Scientist: The target is a thioesterase-like protein from Alphaproteobacteria, possibly a single domain of it. Its sequence is: MPPRVPFDSGEGEVLPAWIDSNDHMNLAYYVVLFDQATDAIYDAFGMDRGYKARTNCGTFAAESHNLYEQELRLGERVRVTTLVLGVDAKRLHLAHEMHRVADGARAATQELMYLHVDLGLRRVVPWPADVRARLDAFAAAHAAAPRPDWVGRRIAMPPPR

The starting design is a helical minibinder of 63 residues: DEDDEALEKEFMELMAKVAKISSNEGDPEAKRLLALMVQAKMHRDFELKRKAVEEAKAFLRRR

In silico complex, binder last:
Amino acid sequence: MPPRVPFDSGEGEVLPAWIDSNDHMNLAYYVVLFDQATDAIYDAFGMDRGYKARTNCGTFAAESHNLYEQELRLGERVRVTTLVLGVDAKRLHLAHEMHRVADGARAATQELMYLHVDLGLRRVVPWPADVRARLDAFAAAHAAAPRPDWVGRRIAMPPPR
Amino acid sequence: DEDDEALEKEFMELMAKVAKISSNEGDPEAKRLLALMVQAKMHRDFELKRKAVEEAKAFLRRR
């Protein structure tokens, strides 16, 4: 059997410091969990913790779109999965989904467009060849997955019936 | 490197304090600052992170 698609970006747990006065996770920490998920798949691309030191490069999110669908409570665990939706010379299109471990409910989604940047020059630059090869392999593998129905959504009033 | 690791650690500690004030007290300055910190994290914006750290420190000192 081929490996599961999407990528398993790991689990997280709602911590005491993350809880608001209404006993639910503050919205900011959905972003923290998604950022950790980006780090997890970046390791697989060869953009590990040492990448910046080796290359003086990183990524910058040119745009993002989040949906917040379920409240999360103290001690709840989530799993984030990631699809690589597209890659070009200097862009990476990702889709993250966050699900509660206990019941599988989708708690949140995040769509991102990352740009590869040289941090010294402060310019968008192409991926290194070895990273690009890994990105292409992920994009090819993930093309087999159905495109999530929430990808490409923009904030708008629904049209009248 | 060490400077980036130190910045990230300090950023996360300050964001936790600001988030707690924002949610527990509803302080408008804490809400604005948390939104700034979330933006820096979401976009992986290093310069905005530095700015947000300095603003958060100043905010906490004034309390």

What is the site like?

Colleague: It spans the target's helices, loops and strands. Tyr29, Val31 and Val32 offer nonpolar surface near the loop carrying Asp20 and Ser21. Asp35 and Asp39 are acidic, Arg49 and Lys52 are basic, and a strand presents Phe60 and Ala61. All structures and outcomes here are computed, with no measured affinities behind them.

Scientist: What happens with glutamate in place of Met42, in the binder's second helix?

Colleague: It scores far below the starting design. Methionine rests against the target's Val31 and Ser64, while the variant has no reliably predicted placement. Burying a charge there may be costly in this setting.

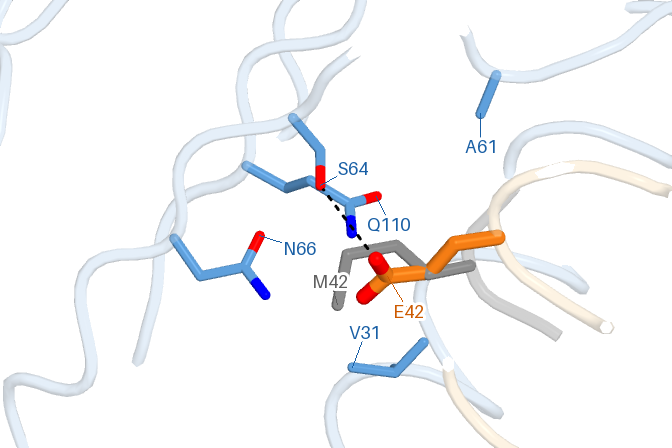
Glutamate in place of Met42 near the target's Val31 and Ser64, with the old side chain gray, the new one orange and target residues blue. These views use one predicted model apiece and draw its polar contacts as dashes; some don't hold up in repeat predictions, and the text doesn't count them.

Scientist: And phenylalanine in place of Ala19, aspartate in place of Ser23 and leucine in place of Lys41?

Colleague: This variant scores above the start and becomes the incumbent, the design that further edits build on. In the first helix, Ala19 meets only the target's Tyr29, whereas phenylalanine also reaches Ala17, Trp18, Ile19, Asp20 and Asn26. Binder Asp23 hydrogen-bonds to the backbone of target Ser21, despite the like charge of Asp20 nearby. In the second helix, Leu41 gives up lysine's salt bridge to target Asp35. The ring plausibly fills empty space, but the gain belongs to the edits together.

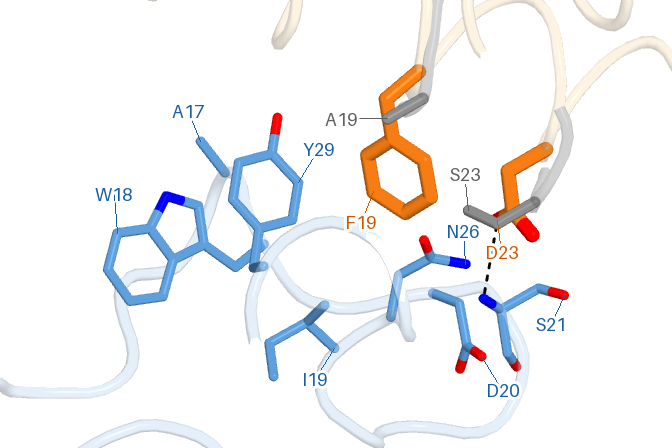
Phenylalanine in place of Ala19 and aspartate in place of Ser23, near the target's Trp18, Asp20, Ser21 and Tyr29.

Scientist: What about proline in place of Ala16, alanine in place of Phe19 and leucine in place of Met42?

Colleague: That scores below the incumbent. Alanine only grazes the target's Asn26 and Tyr29, while proline meets its Ala17 and leucine keeps the contact with its Val31. Losing the ring or straining the helix with proline could each contribute.

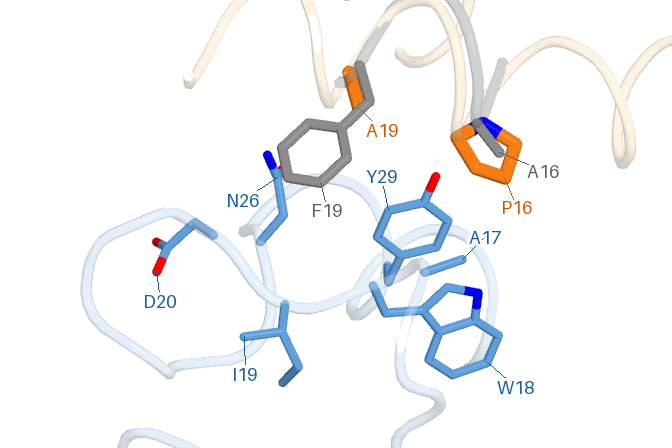
Alanine in place of Phe19 and proline in place of Ala16, near the target's Ala17, Asn26 and Tyr29.

Scientist: Glutamate in place of Phe46, in the third helix?

Colleague: It scores level with the incumbent, which stays. Phenylalanine touches the target's Lys52 and Leu119. Glutamate loses Leu119 but forms a salt bridge with Lys52, and binder Glu47 gains one with target Arg122, apparently an even trade.

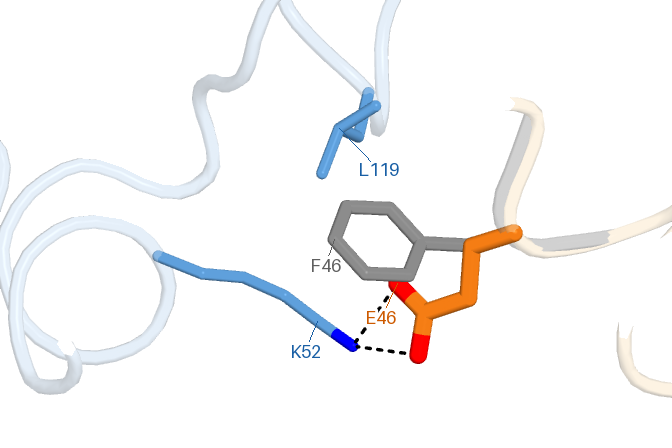
Glutamate in place of Phe46, beside the target's Lys52 and Leu119.

Scientist: How does leucine in place of Arg44 fare?

Colleague: It scores far below the incumbent. From the loop after the second helix, arginine forms salt bridges with the target's Asp35 and Asp39, hydrogen-bonds to the Asp35 backbone, and lies against Thr38 and Tyr114. Leucine's side chain offers neither charge nor hydrogen bonds, which probably explains why no dependable complex is predicted.

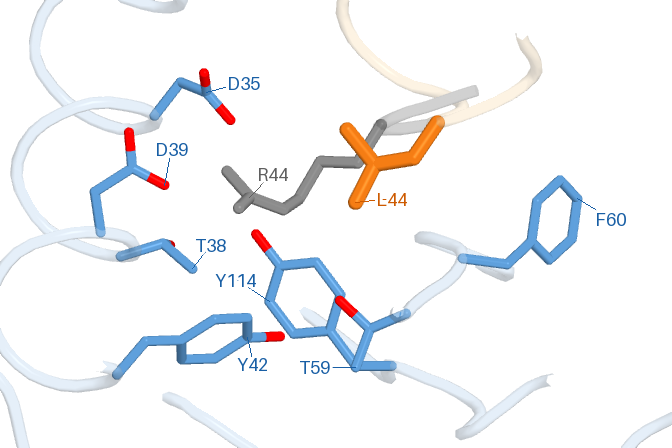
Leucine in place of Arg44, near the target's Asp35, Thr38, Asp39 and Tyr114.

Scientist: Aspartate in place of Phe19?

Colleague: The variant scores far below the incumbent, and its placement is uncertain. A short, charged side chain seems a poor substitute for a ring lying against the target's Trp18, Ile19 and Tyr29, especially with target Asp20 close by.

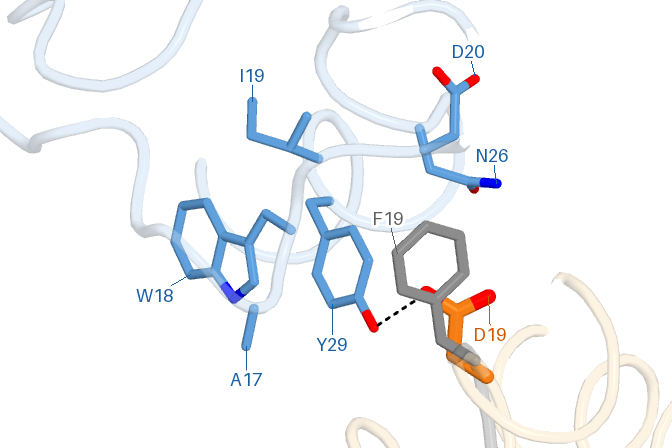
Aspartate in place of Phe19, near the target's Trp18, Ile19, Asp20 and Tyr29.

Scientist: What does glutamine in place of Glu47 do?

Colleague: It scores about the same as the incumbent and is not kept. Either side chain only brushes the target's Arg122 from the third helix, so the charge seems to contribute little.

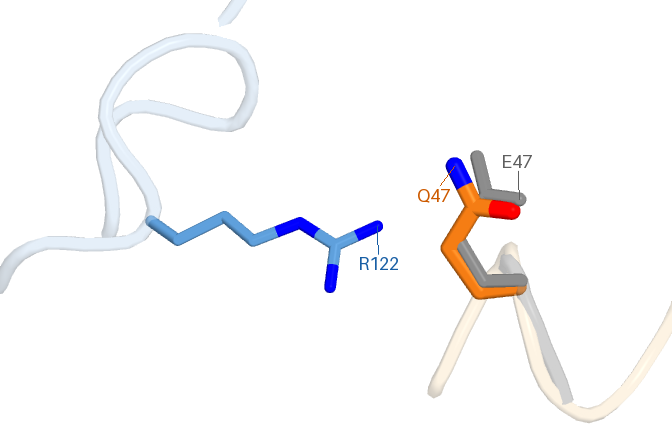
Glutamine in place of Glu47, beside the target's Arg122.

Scientist: Take glutamate in place of Asp4, aspartate in place of Phe19 and tryptophan in place of Arg44.

Colleague: Together they score far below the incumbent, with no trustworthy arrangement on the target. Asp19 is already damaging alone, and tryptophan cannot replace arginine's salt bridges to the target's Asp35 and Asp39. Binder Asp4 pairs with target Lys52, but the effect of lengthening it cannot be separated out.

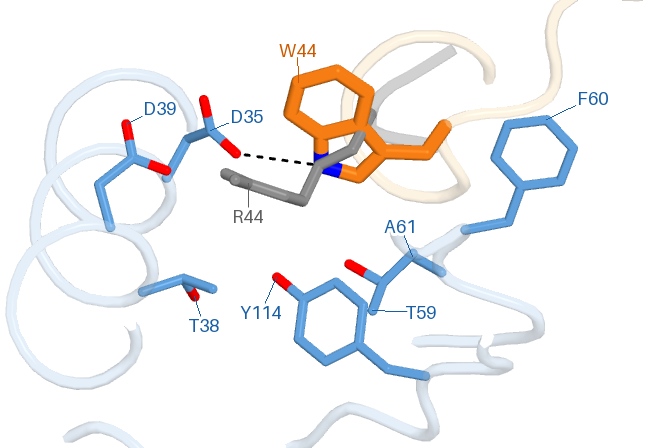
Tryptophan in place of Arg44, near the target's Asp35, Asp39 and Tyr114.

Scientist: And arginine in place of Glu47?

Colleague: It scores on a par with the incumbent, so glutamate stays. Arginine brings a like charge near the target's Arg122, and binder Glu5 loses its salt bridge to target Arg49. Tolerance of a charge reversal suggests that position 47 is peripheral.

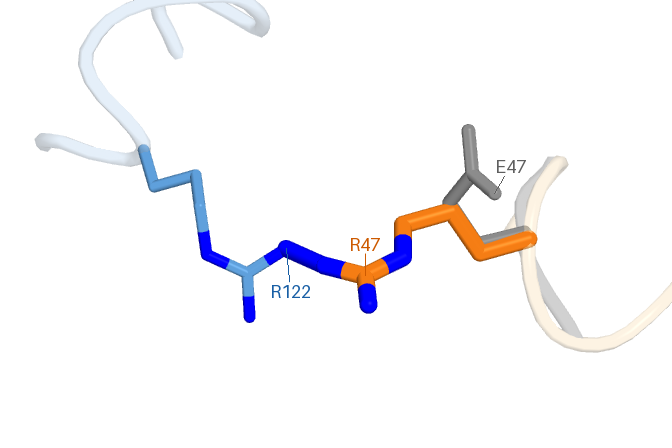
Arginine in place of Glu47, beside the target's Arg122.

Scientist: Tyrosine in place of Phe46?

Colleague: This scores roughly even with the incumbent and is not carried forward. Tyrosine keeps the contact with target Lys52 and loses Leu119, which again appears dispensable.

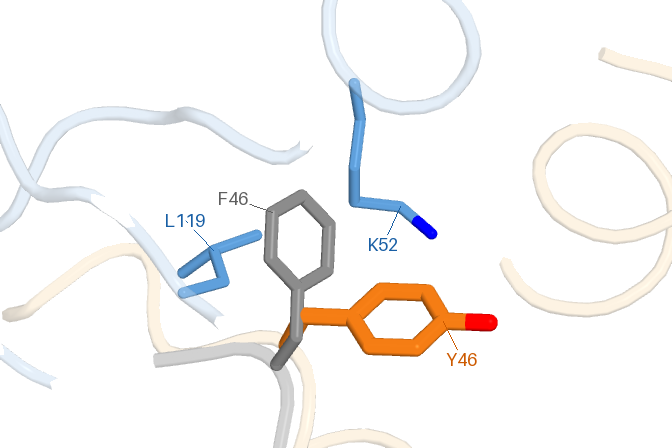
Tyrosine in place of Phe46, beside the target's Lys52 and Leu119.

Scientist: What about isoleucine in place of Lys20, in the first helix?

Colleague: It scores far below the incumbent. Lysine lies against the target's Ala17 and hydrogen-bonds to the backbone of its Pro16 and Ile19. Isoleucine's side chain cannot donate those bonds, a likely reason the variant finds no clear position.

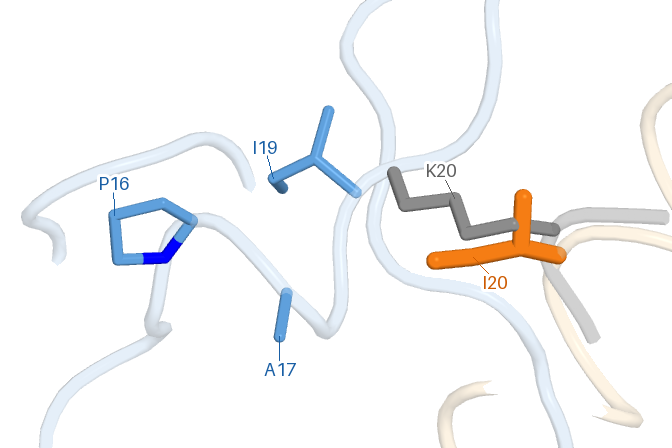
Isoleucine in place of Lys20, near the target's Pro16, Ala17 and Ile19.

Scientist: Tryptophan in place of Met15, isoleucine in place of Ala16 and leucine in place of Phe19?

Colleague: The combination scores far below the incumbent and gives no reliable complex. Met15 fits against the target's Ala28, Tyr29 and Val32, and Ala16 skims its Ala17 and Tyr29. Larger residues may crowd this face while leucine covers less than the ring, but no single cause is isolated.

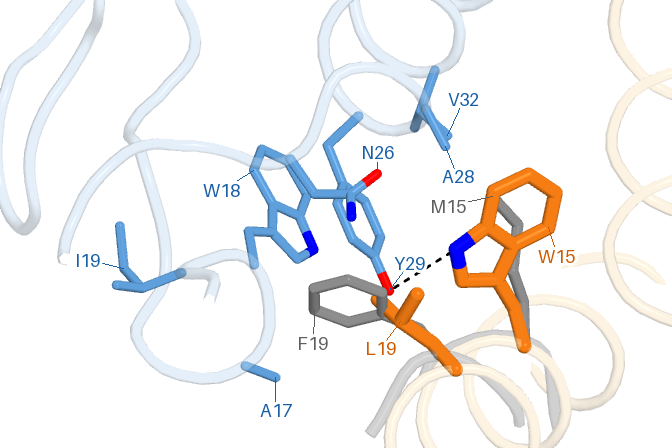
Leucine in place of Phe19 and tryptophan in place of Met15, near the target's Trp18, Ala28, Tyr29 and Val32.

Scientist: How about isoleucine in place of Glu5, asparagine in place of Asp23 and tyrosine in place of Leu41?

Colleague: That variant scores far below the incumbent, and its docking is unresolved. It removes the charge that pairs with target Arg49, alters the group bonding to target Ser21, and adds bulk near the target's Val31 and Val32. Any of these might matter.

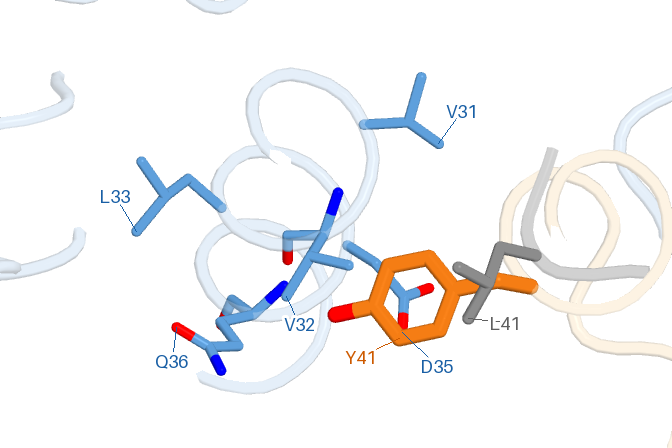
Tyrosine in place of Leu41, laid onto the incumbent's pose near the target's Val31, Val32 and Asp35.

Scientist: Valine in place of Met15, histidine in place of Arg44 and histidine in place of Glu47?

Colleague: These score far below the incumbent, without a convincing placement. Histidine is shorter than arginine and mostly neutral, so it probably cannot bridge the target's Asp35 and Asp39. Valine may also fall short of the target's Tyr29 and Val32, leaving the blame uncertain.

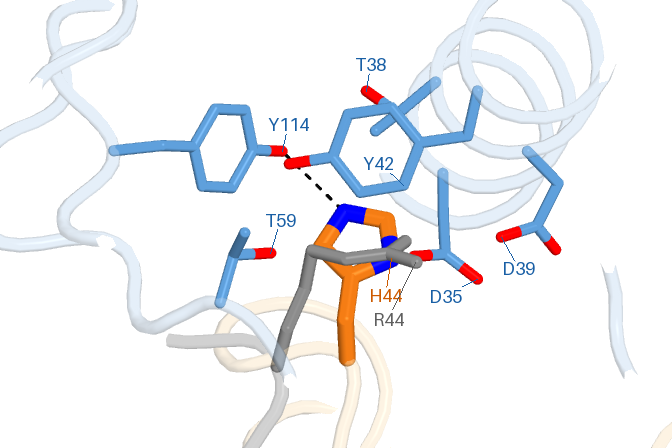
Histidine in place of Arg44, near the target's Asp35, Asp39 and Tyr114.

Scientist: What happens with serine in place of Asp23?

Colleague: It scores far below the incumbent. Aspartate touches the target's Asp20 and hydrogen-bonds to the backbone of its Ser21, whereas serine hardly reaches Ser21. Holding this loop seems to outweigh any repulsion between the aspartates.

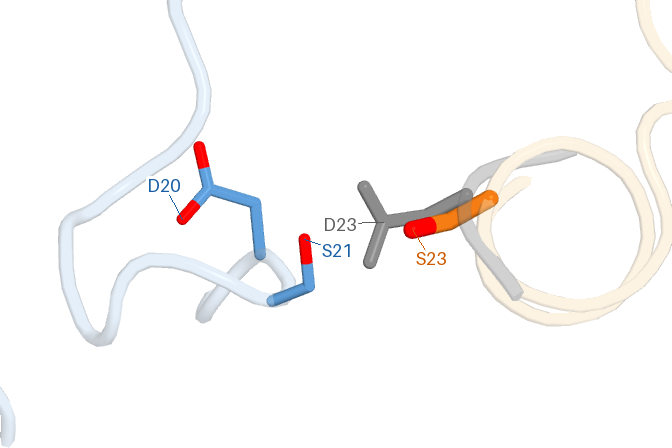
Serine in place of Asp23, beside the target's Asp20 and Ser21.

Scientist: Arginine in place of Glu8, in the first helix?

Colleague: This scores above the incumbent and replaces it. Glutamate has no steady partner, while arginine forms a salt bridge with the target's Asp39. A positive charge plausibly suits that acidic patch better.

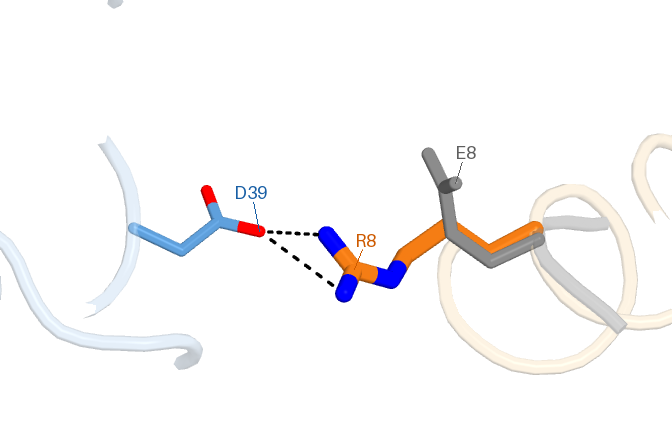
Arginine in place of Glu8, beside the target's Asp39.

Scientist: And glutamate in place of Met42 on this design?

Colleague: It scores above the incumbent and is carried forward. Both side chains touch the target's Val31, so the contacts don't explain the gain. The same edit scores far below the starting design, so its effect evidently depends on the edits adopted since.

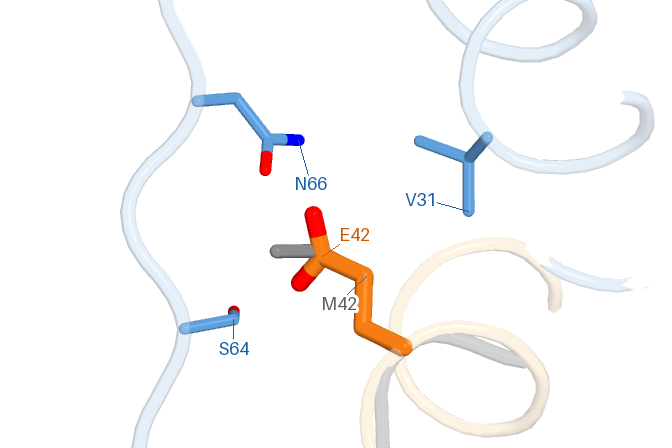
Glutamate in place of Met42, near the target's Val31, Ser64 and Asn66.

Scientist: Alanine in place of Phe19, serine in place of Asp23 and glutamine in place of Glu42?

Colleague: The variant scores far below the incumbent. Alanine retains only target Tyr29, and binder Lys20 loses its hydrogen bond to the backbone of target Ile19. Serine still bonds to target Ser21, and glutamine gains a bond to target Ser64, but these apparently cannot offset the thinner contact with the loop.

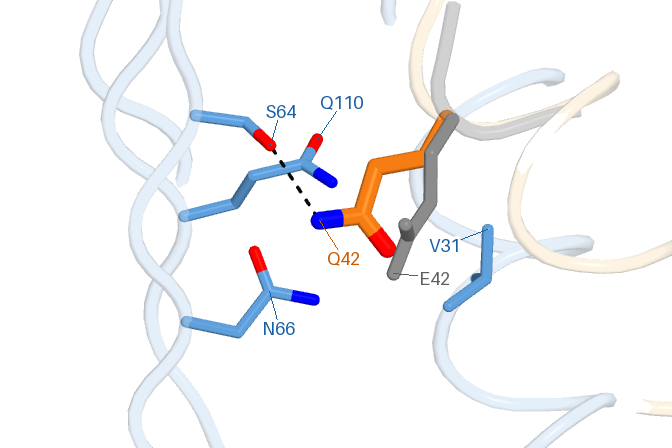
Glutamine in place of Glu42, near the target's Val31, Ser64 and Asn66.

Scientist: What about tyrosine in place of Phe19, serine in place of Leu34 and arginine in place of Leu41?

Colleague: They score far below the incumbent, and no dependable binding geometry emerges. Tyrosine adds a hydroxyl in a closely fitted spot, serine removes a nonpolar side chain near target Ala28, and arginine brings charge toward the target's Val31 and Val32. Each is a possible cause.

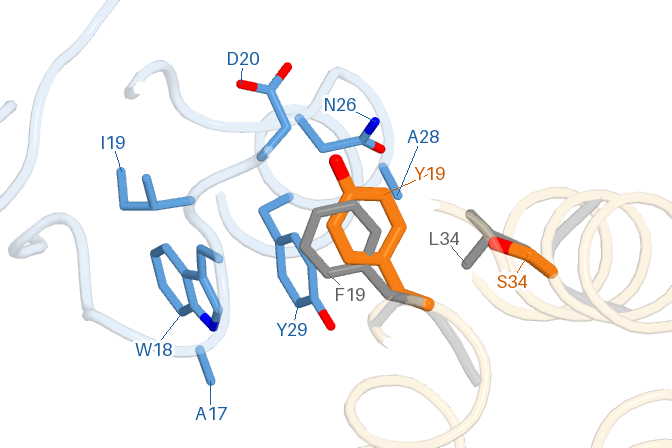
Tyrosine in place of Phe19 and serine in place of Leu34, laid onto the incumbent's pose near the target's Trp18, Asn26, Ala28 and Tyr29.

Scientist: Which design is best overall?

Colleague: The incumbent carrying Arg8, Phe19, Asp23, Leu41 and Glu42: DEDDEALRKEFMELMAKVFKISDNEGDPEAKRLLALMVQALEHRDFELKRKAVEEAKAFLRRR

It scores far above the start, and its interface is confidently predicted. In this complex, binder Arg8 lies against the target's Arg49 despite their like charges, so its earlier salt bridge to target Asp39 is not a settled feature.

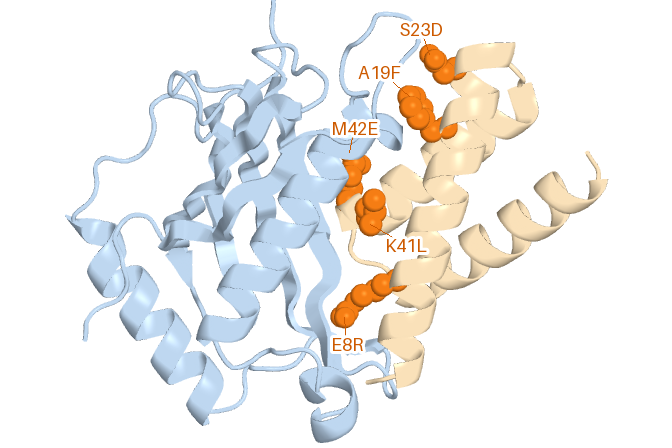
The whole final complex, with the target pale blue, the binder pale orange and side chains that differ from the start as orange spheres.

Scientist: So what does this target want from a binder?

Colleague: The predictions favor a first helix that holds the target's loop and its flanks. That means phenylalanine at binder position 19 against target Trp18, Ile19 and Tyr29, with lysine at 20 and aspartate at 23 hydrogen-bonding to the target's backbone. They also favor arginine at 44, reaching the target's Asp35 and Asp39. Between these anchors, the binder's nonpolar Met12, Met15, Val38 and Leu41 cover the target's helix from Ala28 to Val32, and binder His43 bonds to the backbone of target Ala61, although no variant tests these individually.

Arginine is favored over glutamate at binder position 8, and glutamate at 42 helps only in the later background. Positions 46 and 47 tolerate every single edit tried there. For predicted binding, avoid a small or charged residue at 19, a nonpolar one at 20, serine at 23, and losing the arginine at 44.